# Side-chain swaps in a minibinder against a Flavobacteriaceae OmpH family protein

The binder covered a long, mostly helical surface of an OmpH family outer membrane protein from Flavobacteriaceae. This surface combined aliphatic and aromatic side chains with glutamines and glutamates, and extended to the acidic C-terminal tail. The 65-residue minibinder met it with its N-terminus, its first helix, the following loop and the end of its second helix. All structures and binding effects described here were computed, and none was measured.

Target sequence: MKKFIYGTLMFFAIQTGIAQTKDAQTLVTNMGVKAQIEGIKQQILPIITTENVENFNKDFDAMVTDFVSRFSKLVDEGYKASDIQEANKKFAESKEIAQIVPIDAPSLEQKIMALQAEANVTMEGLVMKYGDPEALQAEE

Starting binder sequence: SKLVKKFLKTMMSIFFLNLMPMLFPGGGNDEDDEAEEKHKERKKRIKELQKELKELIKEIKKALQ

Predicted starting complex, target first:
Amino acid sequence: MKKFIYGTLMFFAIQTGIAQTKDAQTLVTNMGVKAQIEGIKQQILPIITTENVENFNKDFDAMVTDFVSRFSKLVDEGYKASDIQEANKKFAESKEIAQIVPIDAPSLEQKIMALQAEANVTMEGLVMKYGDPEALQAEE
Amino acid sequence: SKLVKKFLKTMMSIFFLNLMPMLFPGGGNDEDDEAEEKHKERKKRIKELQKELKELIKEIKKALQ
């Protein structure tokens, strides 16, 4: 009897977590995060060798997927679920990003800065791997 | 390459600085002078980085000629 109760609670927790994660993904999409990173890719492409463009795009897109996933998780953890839902509703109505207050702003900021540092390292790695040697050796 | 690394870092800095007001409200509509000053400093920093990015693009194009 109690094992069924625990199984039911686990199932509801998973469904609630999936719904909350989807709301965070929507907010991140509405913020234009992926679109801005795609713009960055277009600025990098001129320094990638023609031979490596296909592999660069594949690895860059995988990096974007991972970044968006990690960023969405930080948003999911960093804001109240009801505040995310209200922000998404206001965006749907007016196309404005509502102002929402983080649960713990210093903690969220520290996690965002760590994610930025990781993204910088990954991006440098991709450019060093696939970039034109002349561009890679250029000095100021 | 110091030039390419600076180019990438500059682009990423601009990206994250543009995200900050969406993540951390506290400027624009409040009487909080500290929050308003932070918004001015952030906008000034973004303009400086955009200017630097334009120069870095010129240097990279020169290296690729």

Each mutant carried swaps chosen by a script and was compared with the template, the best binder up to that point.

## 1. K2→Y and L53→Q

Binder K2 grazed target A138 and E139, and binder L53 grazed target Q43. Introduced into the binder, the swaps left predicted affinity about the same, and neither was kept. Y2 rested against target E139 and Q53 hydrogen-bonded to target Q43, contacts that may have been too peripheral to matter.

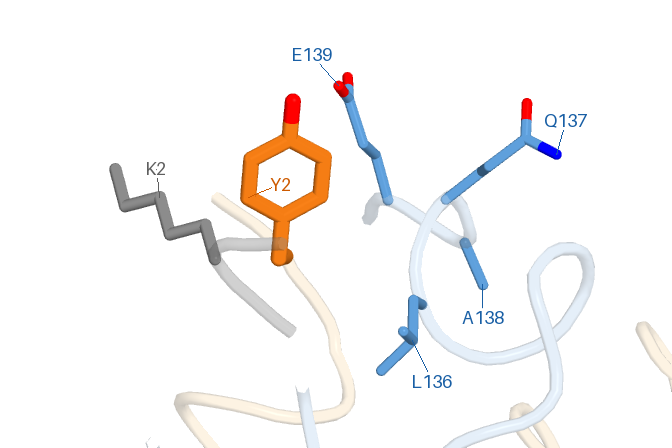
K2→Y is shown near target A138 and E139, with the old side chain gray, the new one orange and target residues blue. These views use one predicted model apiece and draw its polar contacts as dashes; a bond that most other predictions lack is treated as absent in the text.

## 2. L3→Q, K5→G and F7→L

In the first helix, L3 touched target A138 and E139, K5 touched target E124 and M128, and F7 lay against target Q43 and I44. Adding these swaps was predicted to make binding much weaker. Q3 still reached the target's tail, but G5 only brushed the surface and L7 had no stable partner. Loss of the aromatic ring and glycine's low helix propensity were both plausible causes.

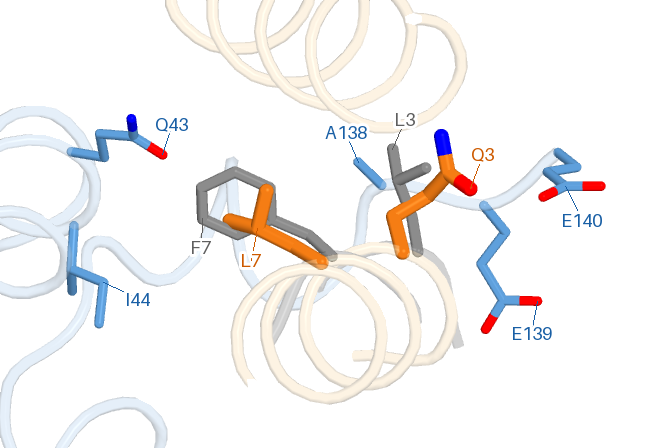
L3→Q and F7→L are shown with target Q43, I44 and A138 to E140.

## 3. S1→K and K5→R

Binder S1 hydrogen-bonded to the backbone of target L136 and A138, while K5 lay against target E124 and M128. After the swaps, the binder was expected to bind much as before, and the template stood. K1 made a backbone hydrogen bond with target E140 instead, and R5 formed a salt bridge with target E124. Gains and losses may have cancelled.

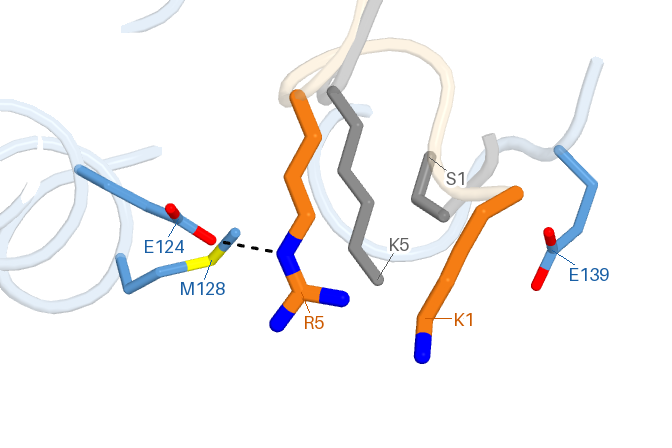
S1→K and K5→R are shown with target E124, M128 and E139, the old binder overlaid on the new pose.

## 4. L23→F and G26→A

L23, ending the first helix, sat among target M31, F71, Y79 and I112; G26 in the binder's loop had no lasting contact. Against the target, this form was predicted to perform worse than the template. F23 exchanged target I112 for V75, and binder L19 lost target F71, suggesting that the rigid ring disturbed the local fit.

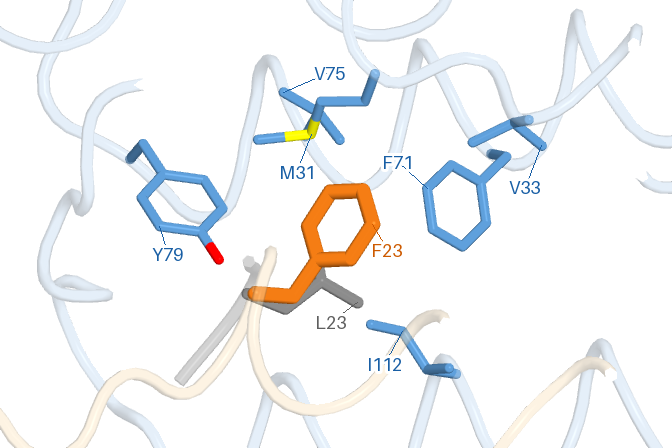
L23→F is shown among target M31, F71, V75, Y79 and I112.

## 5. F24→Y and P25→Y

In the binder's loop, F24 contacted target P102, A105, L108 and E109, and P25 contacted target Q99 and I100. Together, the tyrosines compromised predicted affinity. Y24 retained only target A105, and Y25 merely skimmed the proline's former partners. The added hydroxyl may have suited this largely nonpolar site poorly, and removing proline may have loosened the loop.

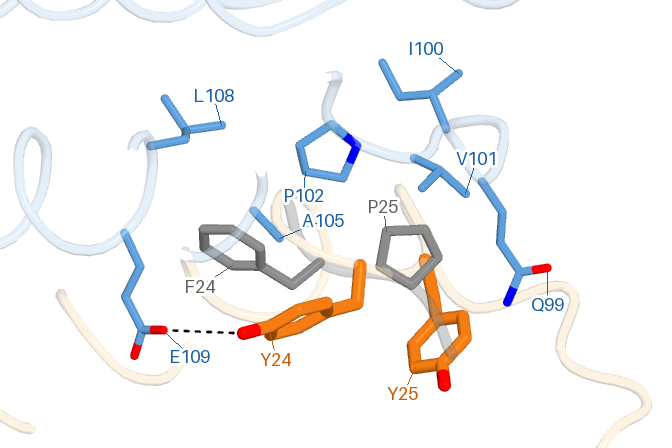
F24→Y and P25→Y are shown with target Q99, I100, P102, A105 and L108.

## 6. M11→E, F15→Y and L23→M

Binder M11 touched target I40, Q43 and I44, F15 sat among target V33, Q36, I37, I40 and F67, and L23 occupied the site around target F71. The three swaps were expected to weaken binding. Y15 and M23 kept their predecessors' partners, and Y15 added a hydrogen bond to the backbone of target V33. E11 lost target I44, making a charge beside isoleucines a likely, though unisolated, cause.

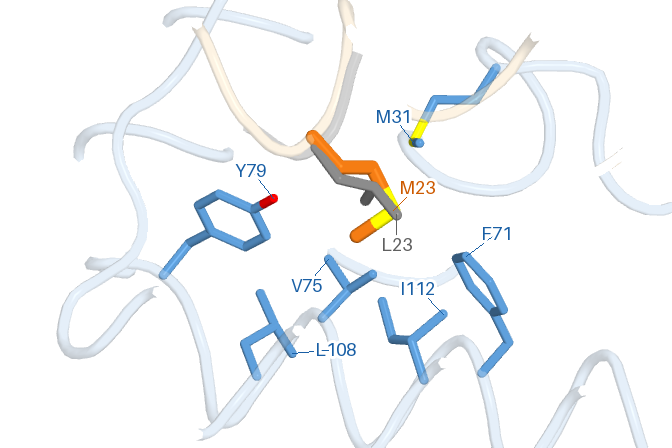
L23→M is shown among target M31, F71, Y79 and I112.

## 7. K9→R and A63→I

K9 in the first helix had no stable partner, and A63 in the second only grazed target E134 and A138. After these swaps, the binder was predicted to bind more tightly, and it became the template. R9 formed a salt bridge with target E124, while I63 settled against target E134, A135 and A138. Either the charge pairing or the larger nonpolar surface could have supplied the gain.

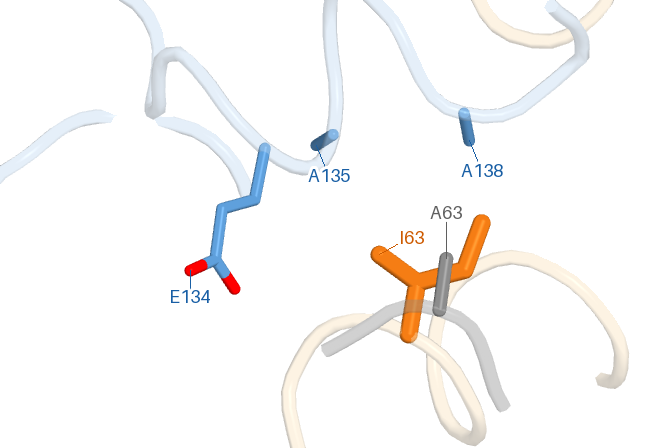
A63→I is shown with target E134, A135 and A138.

## 8. L19→F, F24→Q and L64→F

Binder L19 touched target V33 and F71, F24 filled the site around target A105 and L108, and L64 met target P46, I47 and D132. This form performed far worse than the template in the predictions. The binder could not be placed reliably, so no contacts explained the result. Crowding by two new rings and loss of the loop's own ring were both possible.

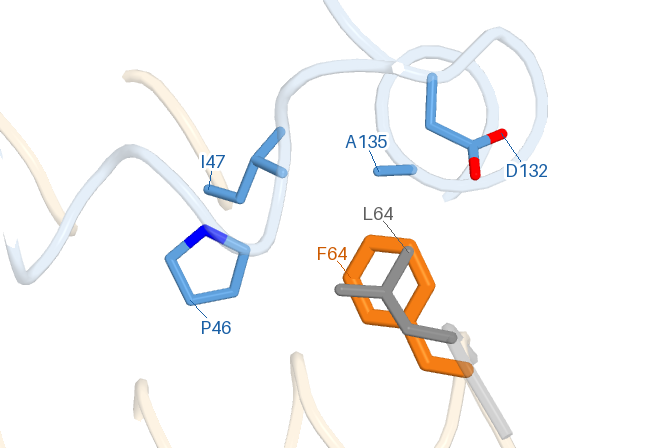
L64→F is shown with target P46, I47, D132 and A135.

## 9. K5→R and L23→I

In this template, K5 touched target M128, and L23 still met target M31, F71, Y79 and I112. Introducing the pair lowered predicted affinity. R5 paired with target E124, while I23 gained target L108 but no longer nestled against M31 or Y79. Since K5→R had been tolerated in mutant 3, the β-branched isoleucine was the likelier cause.

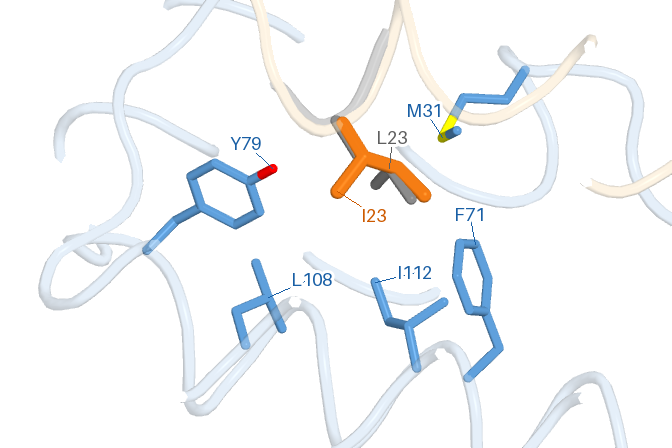
L23→I is shown among target M31, F71, Y79, L108 and I112.

## 10. F15→R, M20→L and L53→E

Binder F15 occupied the site around target I37 and F67, M20 had no persistent contact, and L53 brushed target Q43. Adding these swaps was predicted to make binding weaker. R15 hydrogen-bonded to the backbone of target Q36 but lost V33, I37 and F67. L20 reached target M113, and E53 remained marginal. Arginine was probably a poor substitute for a ring in such a hydrophobic site.

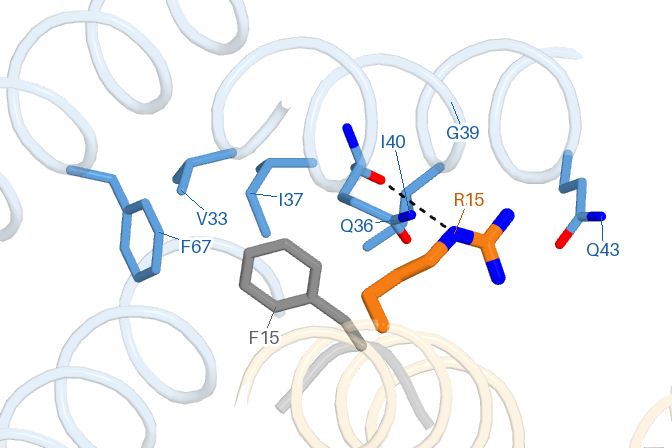
F15→R is shown with target V33, Q36, I37, I40 and F67.

## 11. K5→H and M20→R

Binder K5 lay against target M128, and M20 lacked a regular partner. After the swaps, the binder was expected to bind about as before, and neither was retained. H5 kept the contact with target M128, and R20 formed a salt bridge with target E109. That bridge may have been too exposed to add much, or offset by contacts lost at binder I63 and L64.

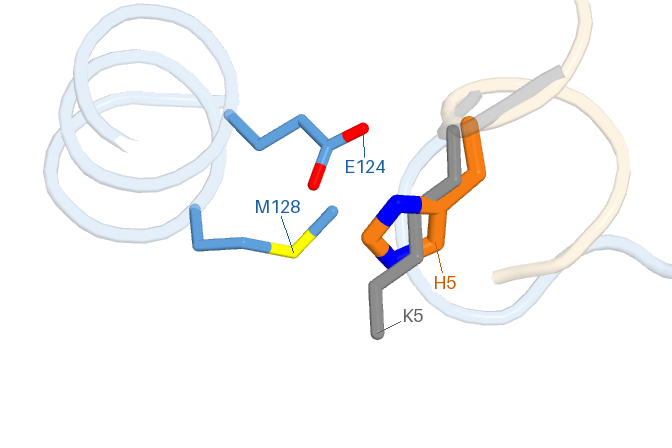
K5→H is shown with target E124 and M128.

## 12. M11→W, F16→L and M20→Y

Binder M11 touched target I40, Q43 and I44, F16 touched target F67, I112 and Q116, and M20 was unengaged. Against the target, this form was computed to perform worse than the template. W11 shifted toward target Q36 and I37, losing Q43 and I44, and L16 kept only target Q116. These losses probably outweighed a new hydrogen bond from Y20 to target E109.

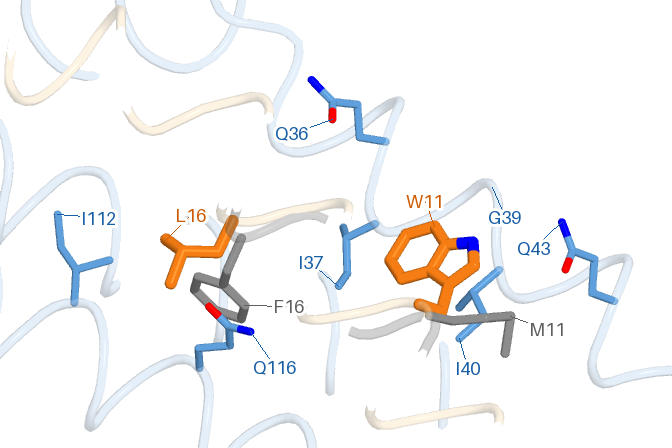
M11→W and F16→L are shown with target Q36, I37, I40, I112 and Q116.

## 13. K2→R and F7→N

Binder K2 skimmed target E139 and E140, while F7 lay across target Q43, I44 and I47. Introduced together, the swaps sharply reduced predicted affinity. R2 stayed at the fringe, and N7 held no stable contact. As in mutant 2, a large loss accompanied removal of F7, suggesting that its ring was needed to cover the target's isoleucines.

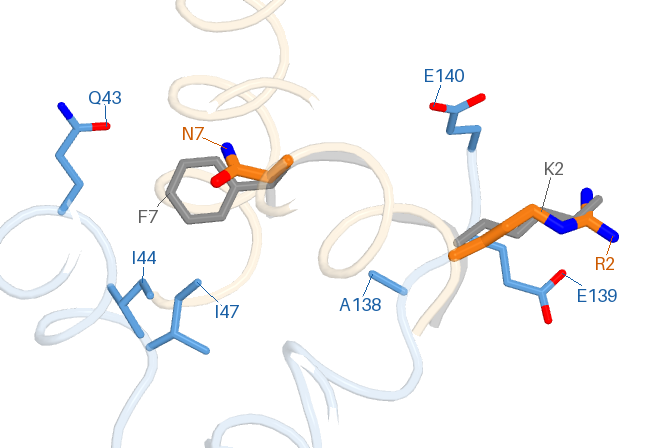
F7→N and K2→R are shown with target Q43, I44, I47 and A138 to E140.

## 14. L3→Y and M22→F

Near opposite ends of the first helix, L3 touched target A138 and M22 touched target M31. Adding the two aromatic residues was expected to weaken binding. Y3 found no lasting partner, and F22 met target I97 instead of M31. Neither ring appeared to fit where the slimmer side chain had been.

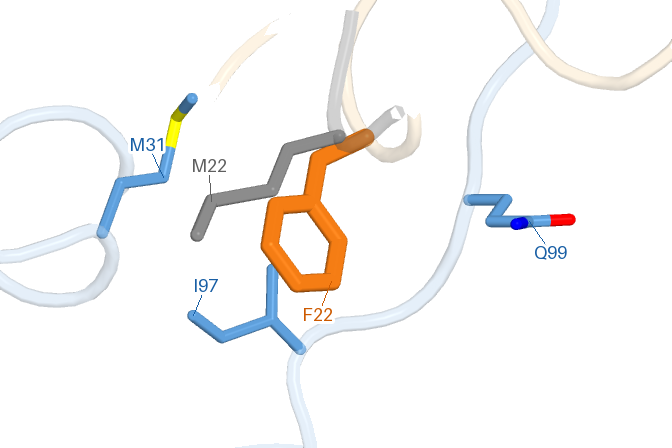
M22→F is shown with target M31, I97 and Q99.

## 15. K2→R, K5→R and M11→A

Binder K2 grazed the target's tail, K5 touched target M128, and M11 spanned target I40, Q43 and I44. After the swaps, the binder was predicted to bind more loosely. R2 remained peripheral, R5 touched target E124, and A11 reached only target I40. The second helix also lost some contacts. Alanine was probably too short, and like glutamate and tryptophan here, it missed target I44.

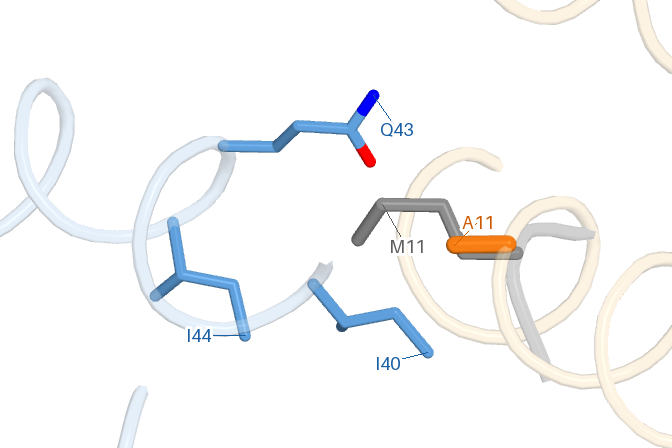
M11→A is shown with target I40, Q43 and I44.

## 16. F24→M and I63→L

Binder F24 contacted target P102, A105, L108, E109 and I112, and I63 contacted target E134, A135 and A138. This form fell below the template in predicted performance. M24 lost target P102 and I112, and L63 retained only target A138. Both replacements were hydrophobic, so shape seemed to matter at one or both sites.

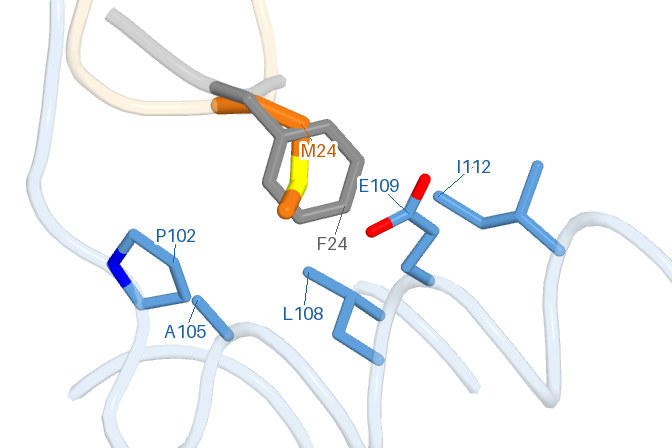
F24→M is shown with target P102, A105, L108, E109 and I112.

## 17. L8→F and F24→A

Binder L8 sat between target I44, M123, E124 and V127, and F24 covered the site around target A105. Introducing these swaps severely compromised predicted affinity. A24 only brushed target I100 and P102, F8 lost target M123, and the salt bridge from binder R9 to target E124 disappeared. An emptied site under the loop and crowding along the helix may both have contributed.

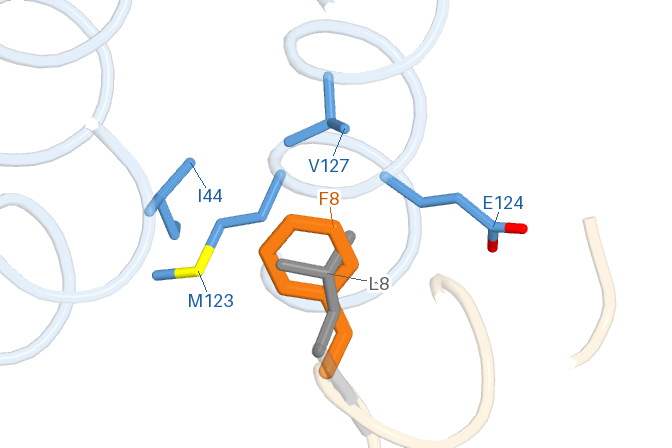
L8→F is shown with target I44, M123, E124 and V127.

## 18. K5→R, M20→Y and R42→I

Binder K5 touched target M128, whereas M20 and, in the second helix, R42 had no stable target partners. Adding the swaps was predicted to make binding tighter, and all three entered the template. R5 joined binder R9 in forming salt bridges with target E124, Y20 lay against target E109 and hydrogen-bonded to it, and I42 remained unengaged. The glutamate contacts plausibly helped, although no swap was tested alone. K5→R and M20→Y had each appeared in poorer mutants, but those had also altered hydrophobic interface residues.

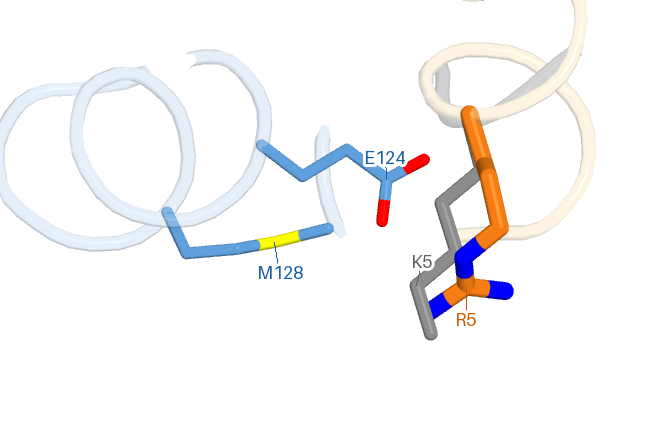
K5→R is shown with target E124 and M128.

## 19. K2→R, D30→Y and E31→P

Binder K2 grazed target A138 and E140, while D30 and E31 in the binder's loop made no lasting contact. After the swaps, the binder was expected to bind much as before, and the template was unchanged. R2 rested against target E139, and Y30 and P31 stayed off the interface, suggesting that these positions contributed little.

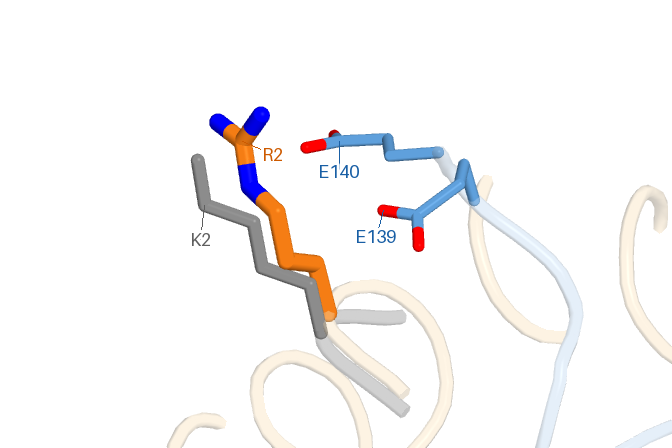
K2→R is shown with target E139 and E140.

## The final design and what the target favored

Mutant 18 was the best design, with a confidently modelled interface and better predicted binding than the starting binder. It carried K9→R and A63→I from mutant 7, together with K5→R, M20→Y and R42→I.

Final binder sequence: SKLVRKFLRTMMSIFFLNLYPMLFPGGGNDEDDEAEEKHKEIKKRIKELQKELKELIKEIKKILQ

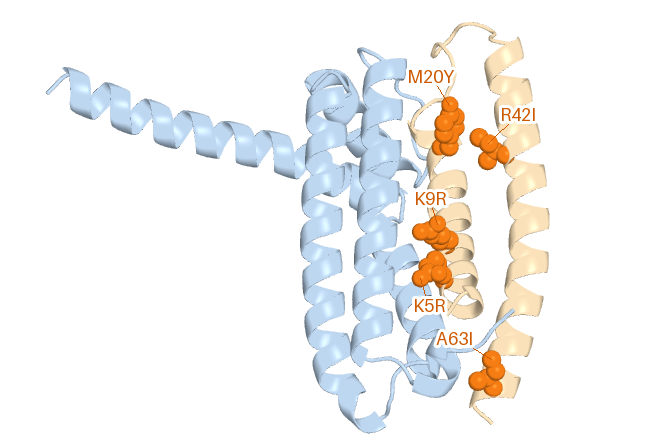
The final complex is shown with the target pale blue, the binder pale orange and side chains that differ from the start as orange spheres.

The predictions favored an intact hydrophobic face along the binder's first helix and loop, although combined swaps made each position's role an inference. Phenylalanine suited binder position 7 over target I44 and I47, positions 15 and 16 around target F67, and position 24 beside target P102, A105 and L108. Every large loss involved replacing binder F7 or F24. Leucine was favored at binder positions 8, 19, 23 and 64, and methionine at 11 and 22.

Around that face, the predictions favored arginines at binder positions 5 and 9 to pair with target E124, tyrosine at 20 to hydrogen-bond with target E109, and isoleucine at 63 against target E134, A135 and A138. New contacts from binder positions 2 and 53 brought no evident benefit. Within the hydrophobic face, the predictions argued against adding charged or polar groups, shortening side chains, changing their branching, or putting rings in place of leucine and methionine.